The target is a HIT domain-containing protein from a eukaryote.

Target sequence: MENLSLCRRFDKILSKEINATIVYEDDKALAFRDIEPQAPVHVILIPKQRDGLTRLANAEKRHRDILGHLLYVAKKIGEQEKLQEGYRVVINDGPKGCQSTYHLHLHIMGGRQMKWPPG
Starting nanobody sequence: QVQLVESGGGLVQPGGSLRLSCAASGSISIIYWMGWYRQAPGEQRESVASMNKGGNAYYADSVKGRFTISRDNAKNTVALQMNSLKPEDTAVYYCHAVIRQGYNADQYWGQGTQVTVSS

Structure prediction before any mutation:
Amino acid sequence: MENLSLCRRFDKILSKEINATIVYEDDKALAFRDIEPQAPVHVILIPKQRDGLTRLANAEKRHRDILGHLLYVAKKIGEQEKLQEGYRVVINDGPKGCQSTYHLHLHIMGGRQMKWPPG
Amino acid sequence: QVQLVESGGGLVQPGGSLRLSCAASGSISIIYWMGWYRQAPGEQRESVASMNKGGNAYYADSVKGRFTISRDNAKNTVALQMNSLKPEDTAVYYCHAVIRQGYNADQYWGQGTQVTVSS
Repeated sequence: MENLSLCRRFDKILSKEINATIVYEDDKALAFRDIEPQAPVHVILIPKQRDGLTRLANAEKRHRDILGHLLYVAKKIGEQEKLQEGYRVVINDGPKGCQSTYHLHLHIMGGRQMKWPPG
Repeated sequence: QVQLVESGGGLVQPGGSLRLSCAASGSISIIYWMGWYRQAPGEQRESVASMNKGGNAYYADSVKGRFTISRDNAKNTVALQMNSLKPEDTAVYYCHAVIRQGYNADQYWGQGTQVTVSS
């Protein structure tokens, strides 16, 4: 089954068709709160343009700038959300990585003790 | 409009106990997280305990075994039973909730209640 309904949700958030809580926005990236948060702070961060980045495994050298930017924005979100005690940044890739939406996205999760090991 | 109201703070001797309570009221759809943070003067706010809507609890290492969080989903309340209190537990304790409102999942904070542990 394709993840079209989940991808449409990100598209609708980008177009402002769905009223999500926006945490961060610039010309390249958008971050919003997950509506089924798995931690007291759970933010989804996406590039505004897919540019073939349906998953991390499809990244090419030309994507280094956007990937670096996304990690830097994740750090800024950790500061904004007051996660000085620590947080986890997660990219799920493919079925065994539990990816359900094939638009590259980072999860920023904190506000509770994260479990070790991951997963 | 969502409101969180804390109660139960106070002055207690080391080794004593207090029970904090917090009730959420207003236009509430789904409360995904309820929990407690604390902040001592000159310190950054830290997560103490939180519980998701399924009843899974998470604790700071410094309070494990001494504090117990519980929720009453029917009453939209969360409580924190604090036993074996130490001077280091002195802080303002804030109720925190992550609540879905329509298609948004936003954070809400109480006004805080002072807990003082001293001889």

Everything here, structures and outcomes alike, comes from computation; no binding was measured in the lab. Residues are numbered sequentially along each chain.

## Asn104Thr + Ala105Val

Both swaps sit in CDR3 of the binder. In the starting design, which is the first running best, Asn104 hydrogen-bonded to target Thr21 and to the backbones of Asn19 and Thr21, and it packed against Ala20. Ala105 rested on target Ile35.

The double mutant ranked better and became the new running best. Thr104 kept only packing, on Asn19 and Ala20, and a hydrogen bond from binder Asp106 to Thr21 disappeared. Val105 touched both Ile35 and Pro37, while its backbone hydrogen-bonded to Thr21. The larger nonpolar side chain at 105 may have helped, but the two swaps were not separated.

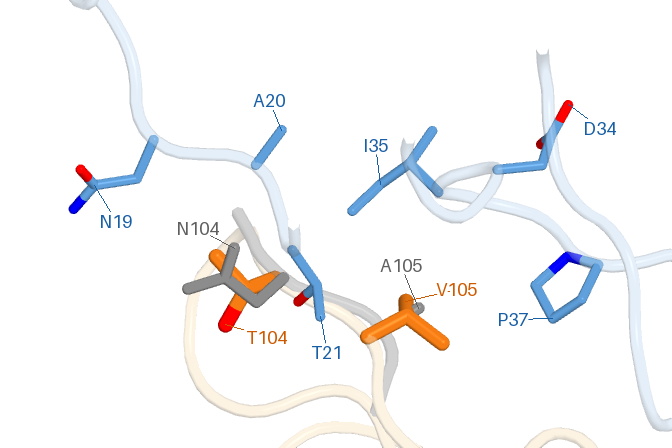
Asn104Thr + Ala105Val, with the old side chains in gray, the new ones in orange, and target residues including Asn19, Ala20, Ile35 and Pro37 in blue. These views use one predicted model apiece and draw its polar contacts as dashes; the discussion ignores those that don't recur across predictions.

## Trp33Val

Trp33, in CDR1, reached across a broad patch of the target. Its side chain hydrogen-bonded to the backbones of Pro37 and Ala39 and packed against Gln38, Ala39, Pro40 and Arg112. The swap put a much smaller, nonpolar side chain there.

This mutant ranked far worse, so Trp33 stayed. The model could not settle on a reliable arrangement of the two proteins, which leaves no new contacts to read. A likely reason is that valine has neither the size nor the hydrogen-bonding ability of tryptophan.

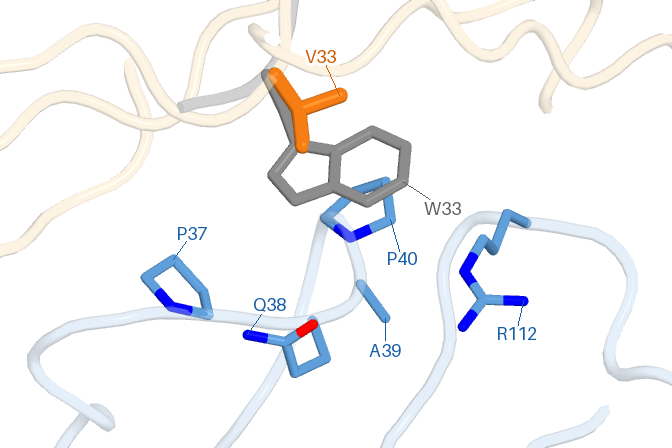
Trp33Val laid onto the earlier design's pose, with target residues Pro37, Gln38, Ala39, Pro40 and Arg112.

## Tyr32Ile

Next door in CDR1, Tyr32 packed on target Ile35, Glu36 and Pro37, and its side chain hydrogen-bonded to the backbone of Ile35. Isoleucine keeps some bulk but has no ring and no hydroxyl.

The swap is predicted to be beneficial, and it was carried forward. Ile32 packed only on Pro37, so the gain came despite a shorter list of contacts. Perhaps a compact, nonpolar side chain suits the proline better, though the contacts alone do not explain the improvement.

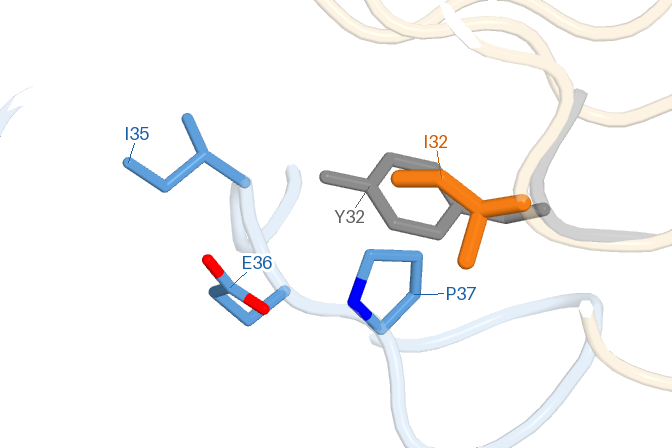
Tyr32Ile beside target residues Ile35, Glu36 and Pro37.

## Trp33Leu

This mutant returned to Trp33, which still hydrogen-bonded to the backbones of target Pro37 and Ala39 and packed on Pro37, Gln38, Ala39, Pro40 and Arg112. Leucine is larger than valine and just as nonpolar.

The swap is predicted to strongly destabilize the complex, and the running best was unchanged. Again the model gave no dependable pose. Since neither aliphatic side chain was tolerated, the extra size of leucine was evidently not enough; the aromatic ring and its polar group probably both matter.

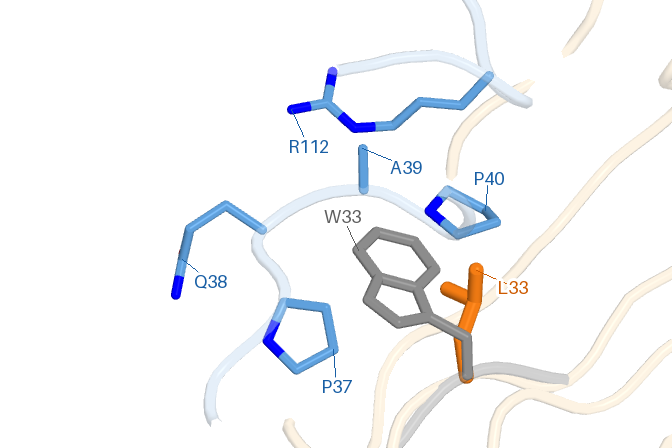
Trp33Leu laid onto the earlier design's pose, with target residues Pro37, Gln38, Ala39, Pro40 and Arg112.

## Val98Ile

Val98, in CDR3, packed on target Pro40. Isoleucine is the same kind of side chain, one carbon larger.

The mutant ranked lower, and Val98 was retained. Ile98 still packed on Pro40, but changes appeared elsewhere: Trp33 lost its hydrogen bond to the backbone of Ala39, and binder Gln107 lost its hydrogen bond to target Glu81. The added bulk may have disturbed these neighbors, even though the direct contact survived.

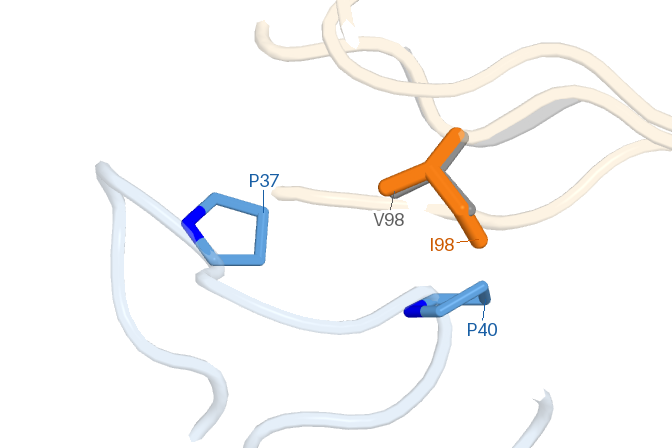
Val98Ile beside target residues Pro37 and Pro40.

## Gly54Asn + Gln107Ile

Gly54, in CDR2, had no steady contact with the target. Gln107, in CDR3, hydrogen-bonded to target Glu81. One swap added a polar side chain, and the other replaced a polar side chain with a nonpolar one.

Together they ranked better, and both entered the running best. Asn54 still made no steady target contact. Ile107 packed on target Arg33 instead of bonding to Glu81, and binder His96 now packed on Pro40. The added packing may have outweighed the lost hydrogen bond, but this pairing cannot show which swap brought the gain.

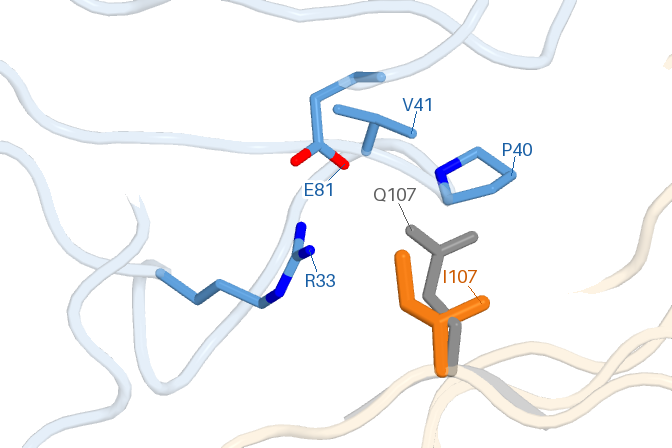
Gln107Ile beside target residues Arg33, Pro40, Val41 and Glu81.

## Tyr58Ala

Tyr58, in CDR2, packed on target Arg112. Alanine removes nearly all of that side chain.

The mutant ranked far lower and was set aside. The whole pose shifted: Ala58 only brushed target Asp27, and binder Thr104 lost its packing on Asn19. Alanine is probably too small to replace the aromatic surface that tyrosine offered to the arginine.

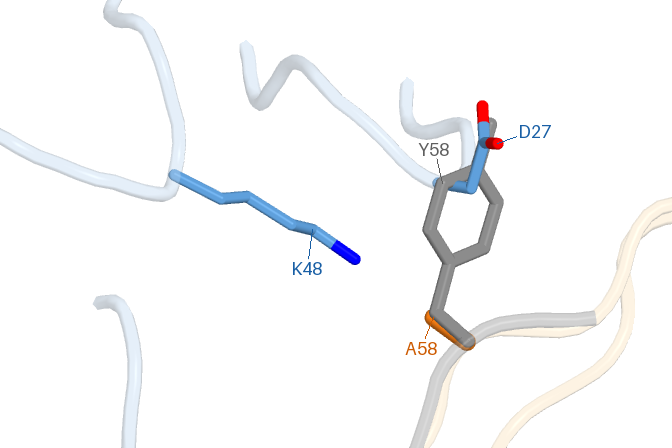
Tyr58Ala, with the old binder laid onto the new pose and target residues Asp27 and Lys48 shown.

## Tyr103Gln

In CDR3, Tyr103 packed on target Ile18. Glutamine gives up the ring but remains polar and fairly long.

This swap is predicted to be neutral, and the running best kept its tyrosine. Gln103 still packed on Ile18 and added a hydrogen bond to target Arg9. Nearby, binder Val105 gained packing on Pro37 while Thr104 lost its contact with Asn19. These gains and losses may roughly cancel.

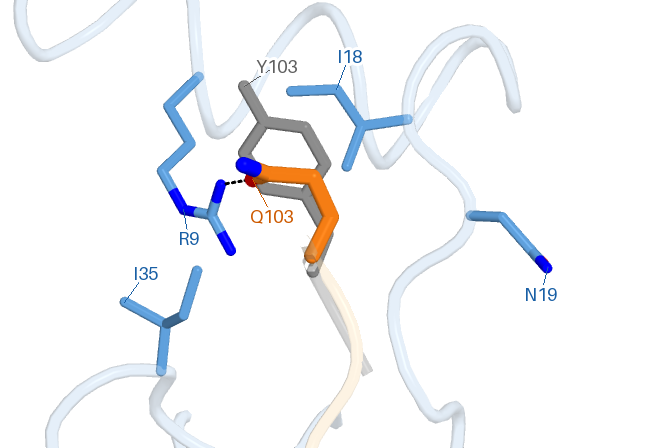
Tyr103Gln beside target residues Arg9, Ile18, Asn19 and Ile35.

## Ser50Ile + Thr104Arg

Ser50, in CDR2, made only slight contact with target Pro40 and Gly111. Thr104, in CDR3, packed on target Asn19. The swaps brought in a nonpolar side chain at 50 and a long, positively charged one at 104.

The pair ranked about level with the running best and was not adopted. Ile50 packed on Pro40, and Arg104 packed on Asn19 and Thr21. Binder Tyr103 also gained contact with Ile35, but His96 lost its packing on Pro40. More contacts did not bring a better rank, and the separate effects remain unknown.

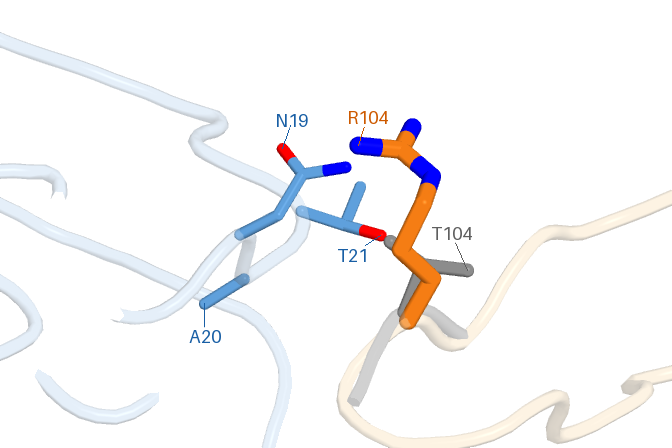
Thr104Arg beside target residues Asn19, Ala20 and Thr21.

## Tyr58Leu + Asp106Asn

Tyr58 in CDR2 again began on target Arg112, while Asp106 in CDR3 only grazed target Thr21. Leucine keeps bulk at 58 without the ring; asparagine removes the negative charge at 106.

The double mutant is predicted to be highly deleterious, and neither swap was kept. No trustworthy pose emerged, so the new contacts are unknown. The loss of the aromatic ring at 58 is a plausible cause, in keeping with the alanine result, but Asp106Asn may have contributed.

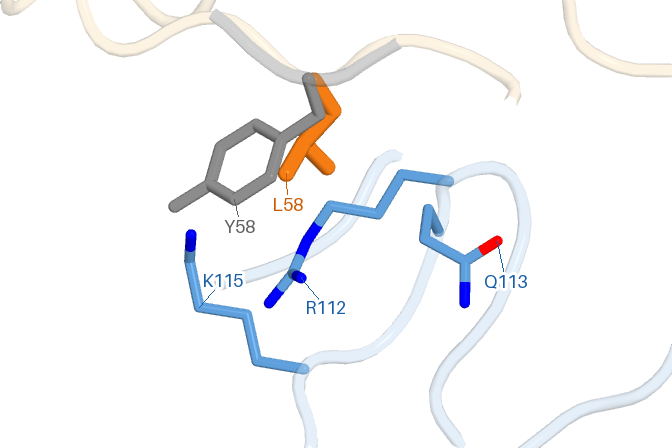
Tyr58Leu laid onto the earlier design's pose, with target residues Arg112, Gln113 and Lys115.

## Arg100Asn

Arg100, in CDR3, packed on target Ile35 and formed a salt bridge with target Glu36. Asparagine is shorter and uncharged.

The mutant ranked worse, leaving Arg100 in place. Asn100 did form a side-chain hydrogen bond to the backbone of Ile35, but the salt bridge was gone, and binder Tyr103 lost its packing on Ile18. Losing a positive charge opposite the negative Glu36 is the simplest likely reason.

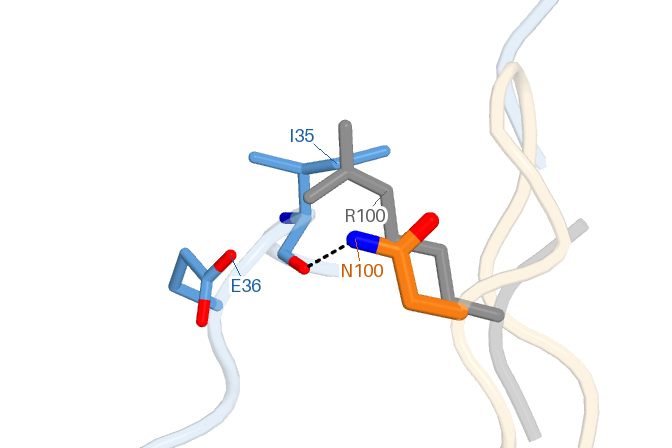
Arg100Asn beside target residues Ile35 and Glu36.

## Ile99Val + Ile107Arg

Both positions are in CDR3. Ile99 had no steady target contact, whereas Ile107 packed on target Arg33. The first swap trimmed a nonpolar side chain; the second introduced a positive charge.

The result was close to a tie, and the running best stood. Val99 still touched nothing steadily. Arg107 formed a salt bridge with target Glu81 and packed on Arg33 and Val41, but it also placed like charge near Arg33. His96 lost its packing on Pro40. Attraction to Glu81 may have been offset by repulsion from Arg33.

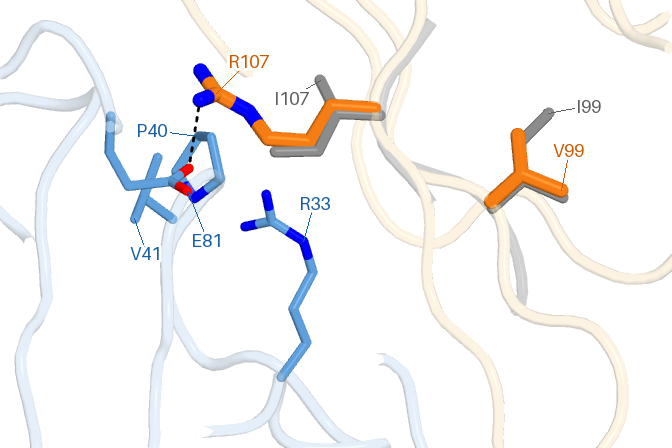
Ile107Arg + Ile99Val, with target residues Arg33, Pro40, Val41 and Glu81.

## Ile32Met + Tyr58Glu

Ile32, in CDR1, packed on target Pro37, and Tyr58, in CDR2, packed on target Arg112. Methionine is a longer, more flexible nonpolar side chain. Glutamate brings a negative charge toward the positive arginine.

This combination ranked far below the running best and was dropped. The model offered no confident placement, so whether Glu58 ever met Arg112 cannot be said. Opposite charge evidently did not rescue the mutant; the missing ring at 58 may be to blame, though Ile32Met could share responsibility.

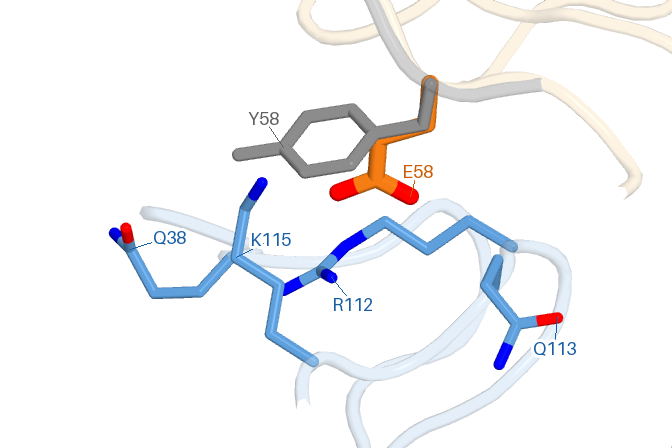
Tyr58Glu laid onto the earlier design's pose, with target residues Gln38, Arg112, Gln113 and Lys115.

## Val105Ala

Val105, in CDR3, packed on target Arg33 and Ile35, and its backbone hydrogen-bonded to Thr21. The swap restored the starting design's alanine while leaving the other adopted changes in place.

It is predicted to destabilize the complex, so valine stayed. Ala105 packed on Ile35 and Pro37 but lost the backbone hydrogen bond. Binder Asp106 partly made up for this with a hydrogen bond to Thr21 and packing against it. The smaller nonpolar surface of alanine is a likely reason for the drop.

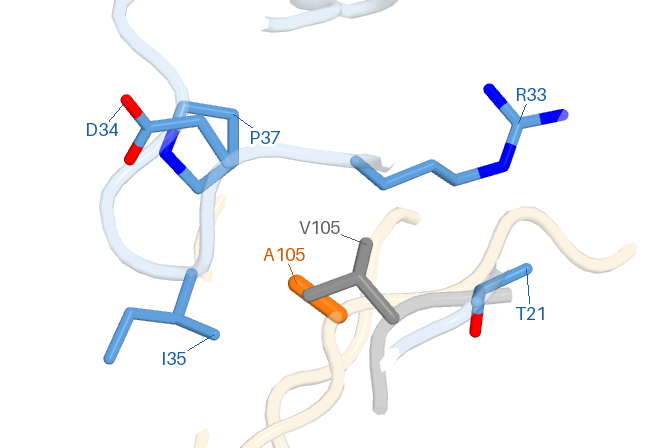
Val105Ala beside target residues Thr21, Arg33, Asp34, Ile35 and Pro37.

## Val105Ala + Ile107Arg

Here two CDR3 swaps seen earlier were joined. Val105 packed on target Arg33 and Ile35, with its backbone bonded to Thr21; Ile107 packed on Arg33.

The pair ranked lower and was not carried forward. Ala105 packed on Ile35 and Pro37 without the backbone bond. Arg107 again paired with Glu81, packed on Arg33 and Val41, and put like charge near Arg33. Binder Tyr103 gained Ile35, and Asp106 gained a hydrogen bond and packing at Thr21. These additions did not make up the deficit, which fits the loss seen with Val105Ala alone.

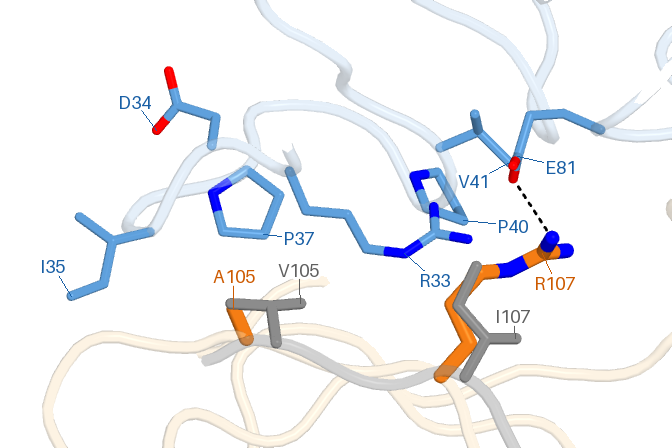
Val105Ala + Ile107Arg, with target residues including Arg33, Ile35, Pro37, Val41 and Glu81.

## Ile32Val + Ser50Ile

Ile32 in CDR1 packed on target Pro37, while Ser50 in CDR2 lightly touched target Pro40 and Gly111. One nonpolar side chain became slightly smaller, and a small polar one became nonpolar.

The mutant ranked worse, and the running best kept Ile32 and Ser50. Val32 still packed on Pro37 and Ile50 packed on Pro40, but His96 lost its own contact with Pro40. The slightly smaller side chain at 32 may be less favorable, yet the contacts do not settle which swap did the harm.

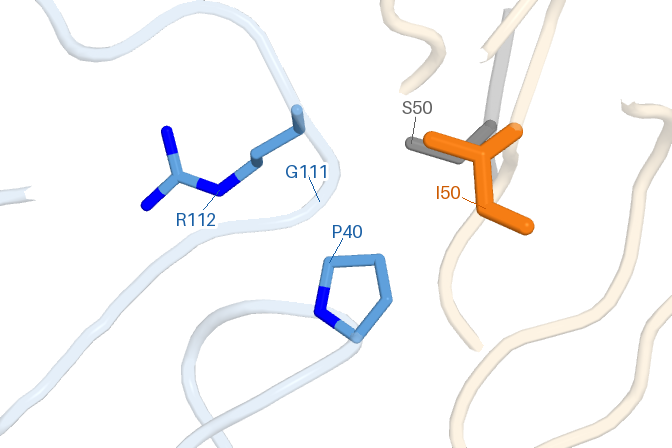
Ser50Ile beside target residues Pro40, Gly111 and Arg112.

## Tyr103Leu + Ile107Gln

In CDR3, Tyr103 packed on target Ile18 and Ile107 on target Arg33. Leucine exchanged an aromatic side chain for an aliphatic one, and glutamine brought back the starting residue at 107.

Together the swaps are predicted to be deleterious, and neither was retained. Leu103 packed on both Ile18 and Ile35, Gln107 recovered its hydrogen bond to Glu81, and Val105 gained Pro37. His96, however, lost Pro40. Most of the listed contacts look favorable, so they do not explain the lower rank.

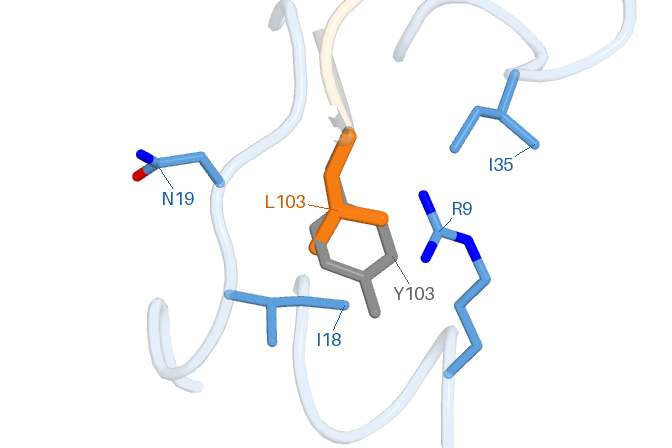
Tyr103Leu beside target residues Arg9, Ile18, Asn19 and Ile35.

## Tyr103Asn

Tyr103 in CDR3 once more started out packed on target Ile18. Asparagine is polar and considerably smaller.

The mutant ranked about the same as the running best, which therefore kept tyrosine. Asn103 made only faint contacts with target Arg9, Ile18, Asn19, Ala20 and Ile35, while Val105 gained packing on Pro37. That gain may have compensated for the weaker contact at 103.

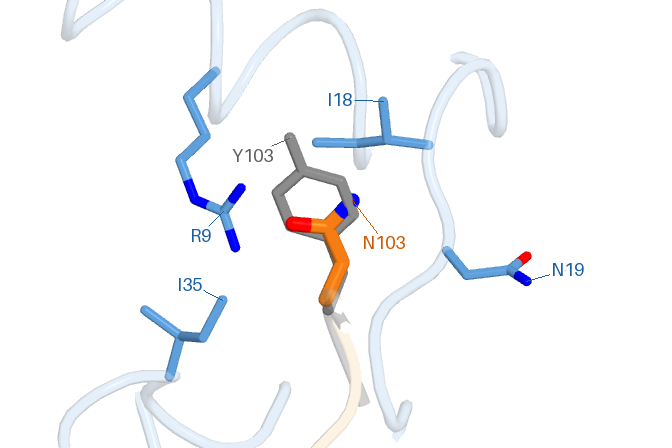
Tyr103Asn beside target residues Arg9, Ile18, Asn19 and Ile35.

## The overall best design

The overall best is the Gly54Asn + Gln107Ile mutant, which also carries Asn104Thr, Ala105Val and Tyr32Ile. It ranked far better than the starting design, and its predicted interface is confident.

Final nanobody sequence: QVQLVESGGGLVQPGGSLRLSCAASGSISIIIWMGWYRQAPGEQRESVASMNKNGNAYYADSVKGRFTISRDNAKNTVALQMNSLKPEDTAVYYCHAVIRQGYTVDIYWGQGTQVTVSS

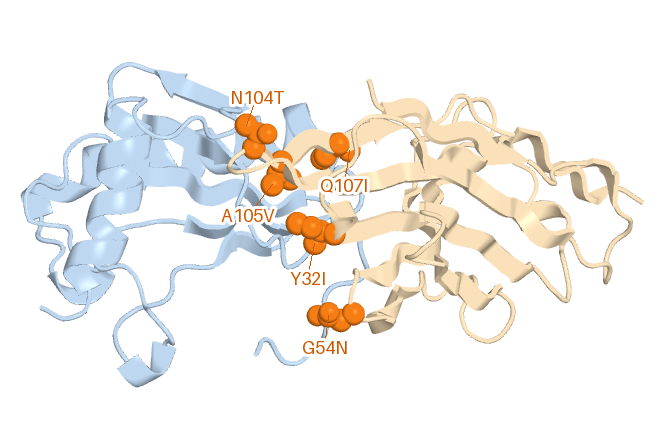
The whole final complex, with the target in pale blue, the binder in pale orange, and side chains that differ from the start as orange spheres.

## What this target wants from a binder

The predictions most clearly favor aromatic side chains at binder positions 33 and 58. Trp33 covers the target's Pro37–Pro40 stretch and Arg112, and both smaller aliphatic replacements failed badly. Tyr58 also meets Arg112. Alanine alone was very costly there, and leucine and glutamate fared no better, though each of those came with a second swap.

CDR3 needs a positive charge at 100, facing target Glu36, and a valine at 105, near Ile35; the single swaps to asparagine and alanine both ranked worse. Val98 suits Pro40, where even one extra carbon was unfavorable. At 32, isoleucine against Pro37 improved on tyrosine, while valine and methionine appeared only in losing pairs, so their own effects are uncertain.

Other positions look more forgiving. Tyr103 could become glutamine or asparagine with little predicted change. At 107, isoleucine arrived in a winning pair, and arginine was roughly neutral alongside Ile99Val, so a nonpolar side chain is reasonable but not proven best. Threonine at 104 and asparagine at 54 also came in with partners, and their individual value is unknown.

The predictions advise against shrinking the aromatic anchors, removing the charge at 100, or trimming Val105. They also warn against judging a swap by its number of contacts: Tyr32Ile lost contacts and ranked better, while some mutants gained contacts without ranking higher.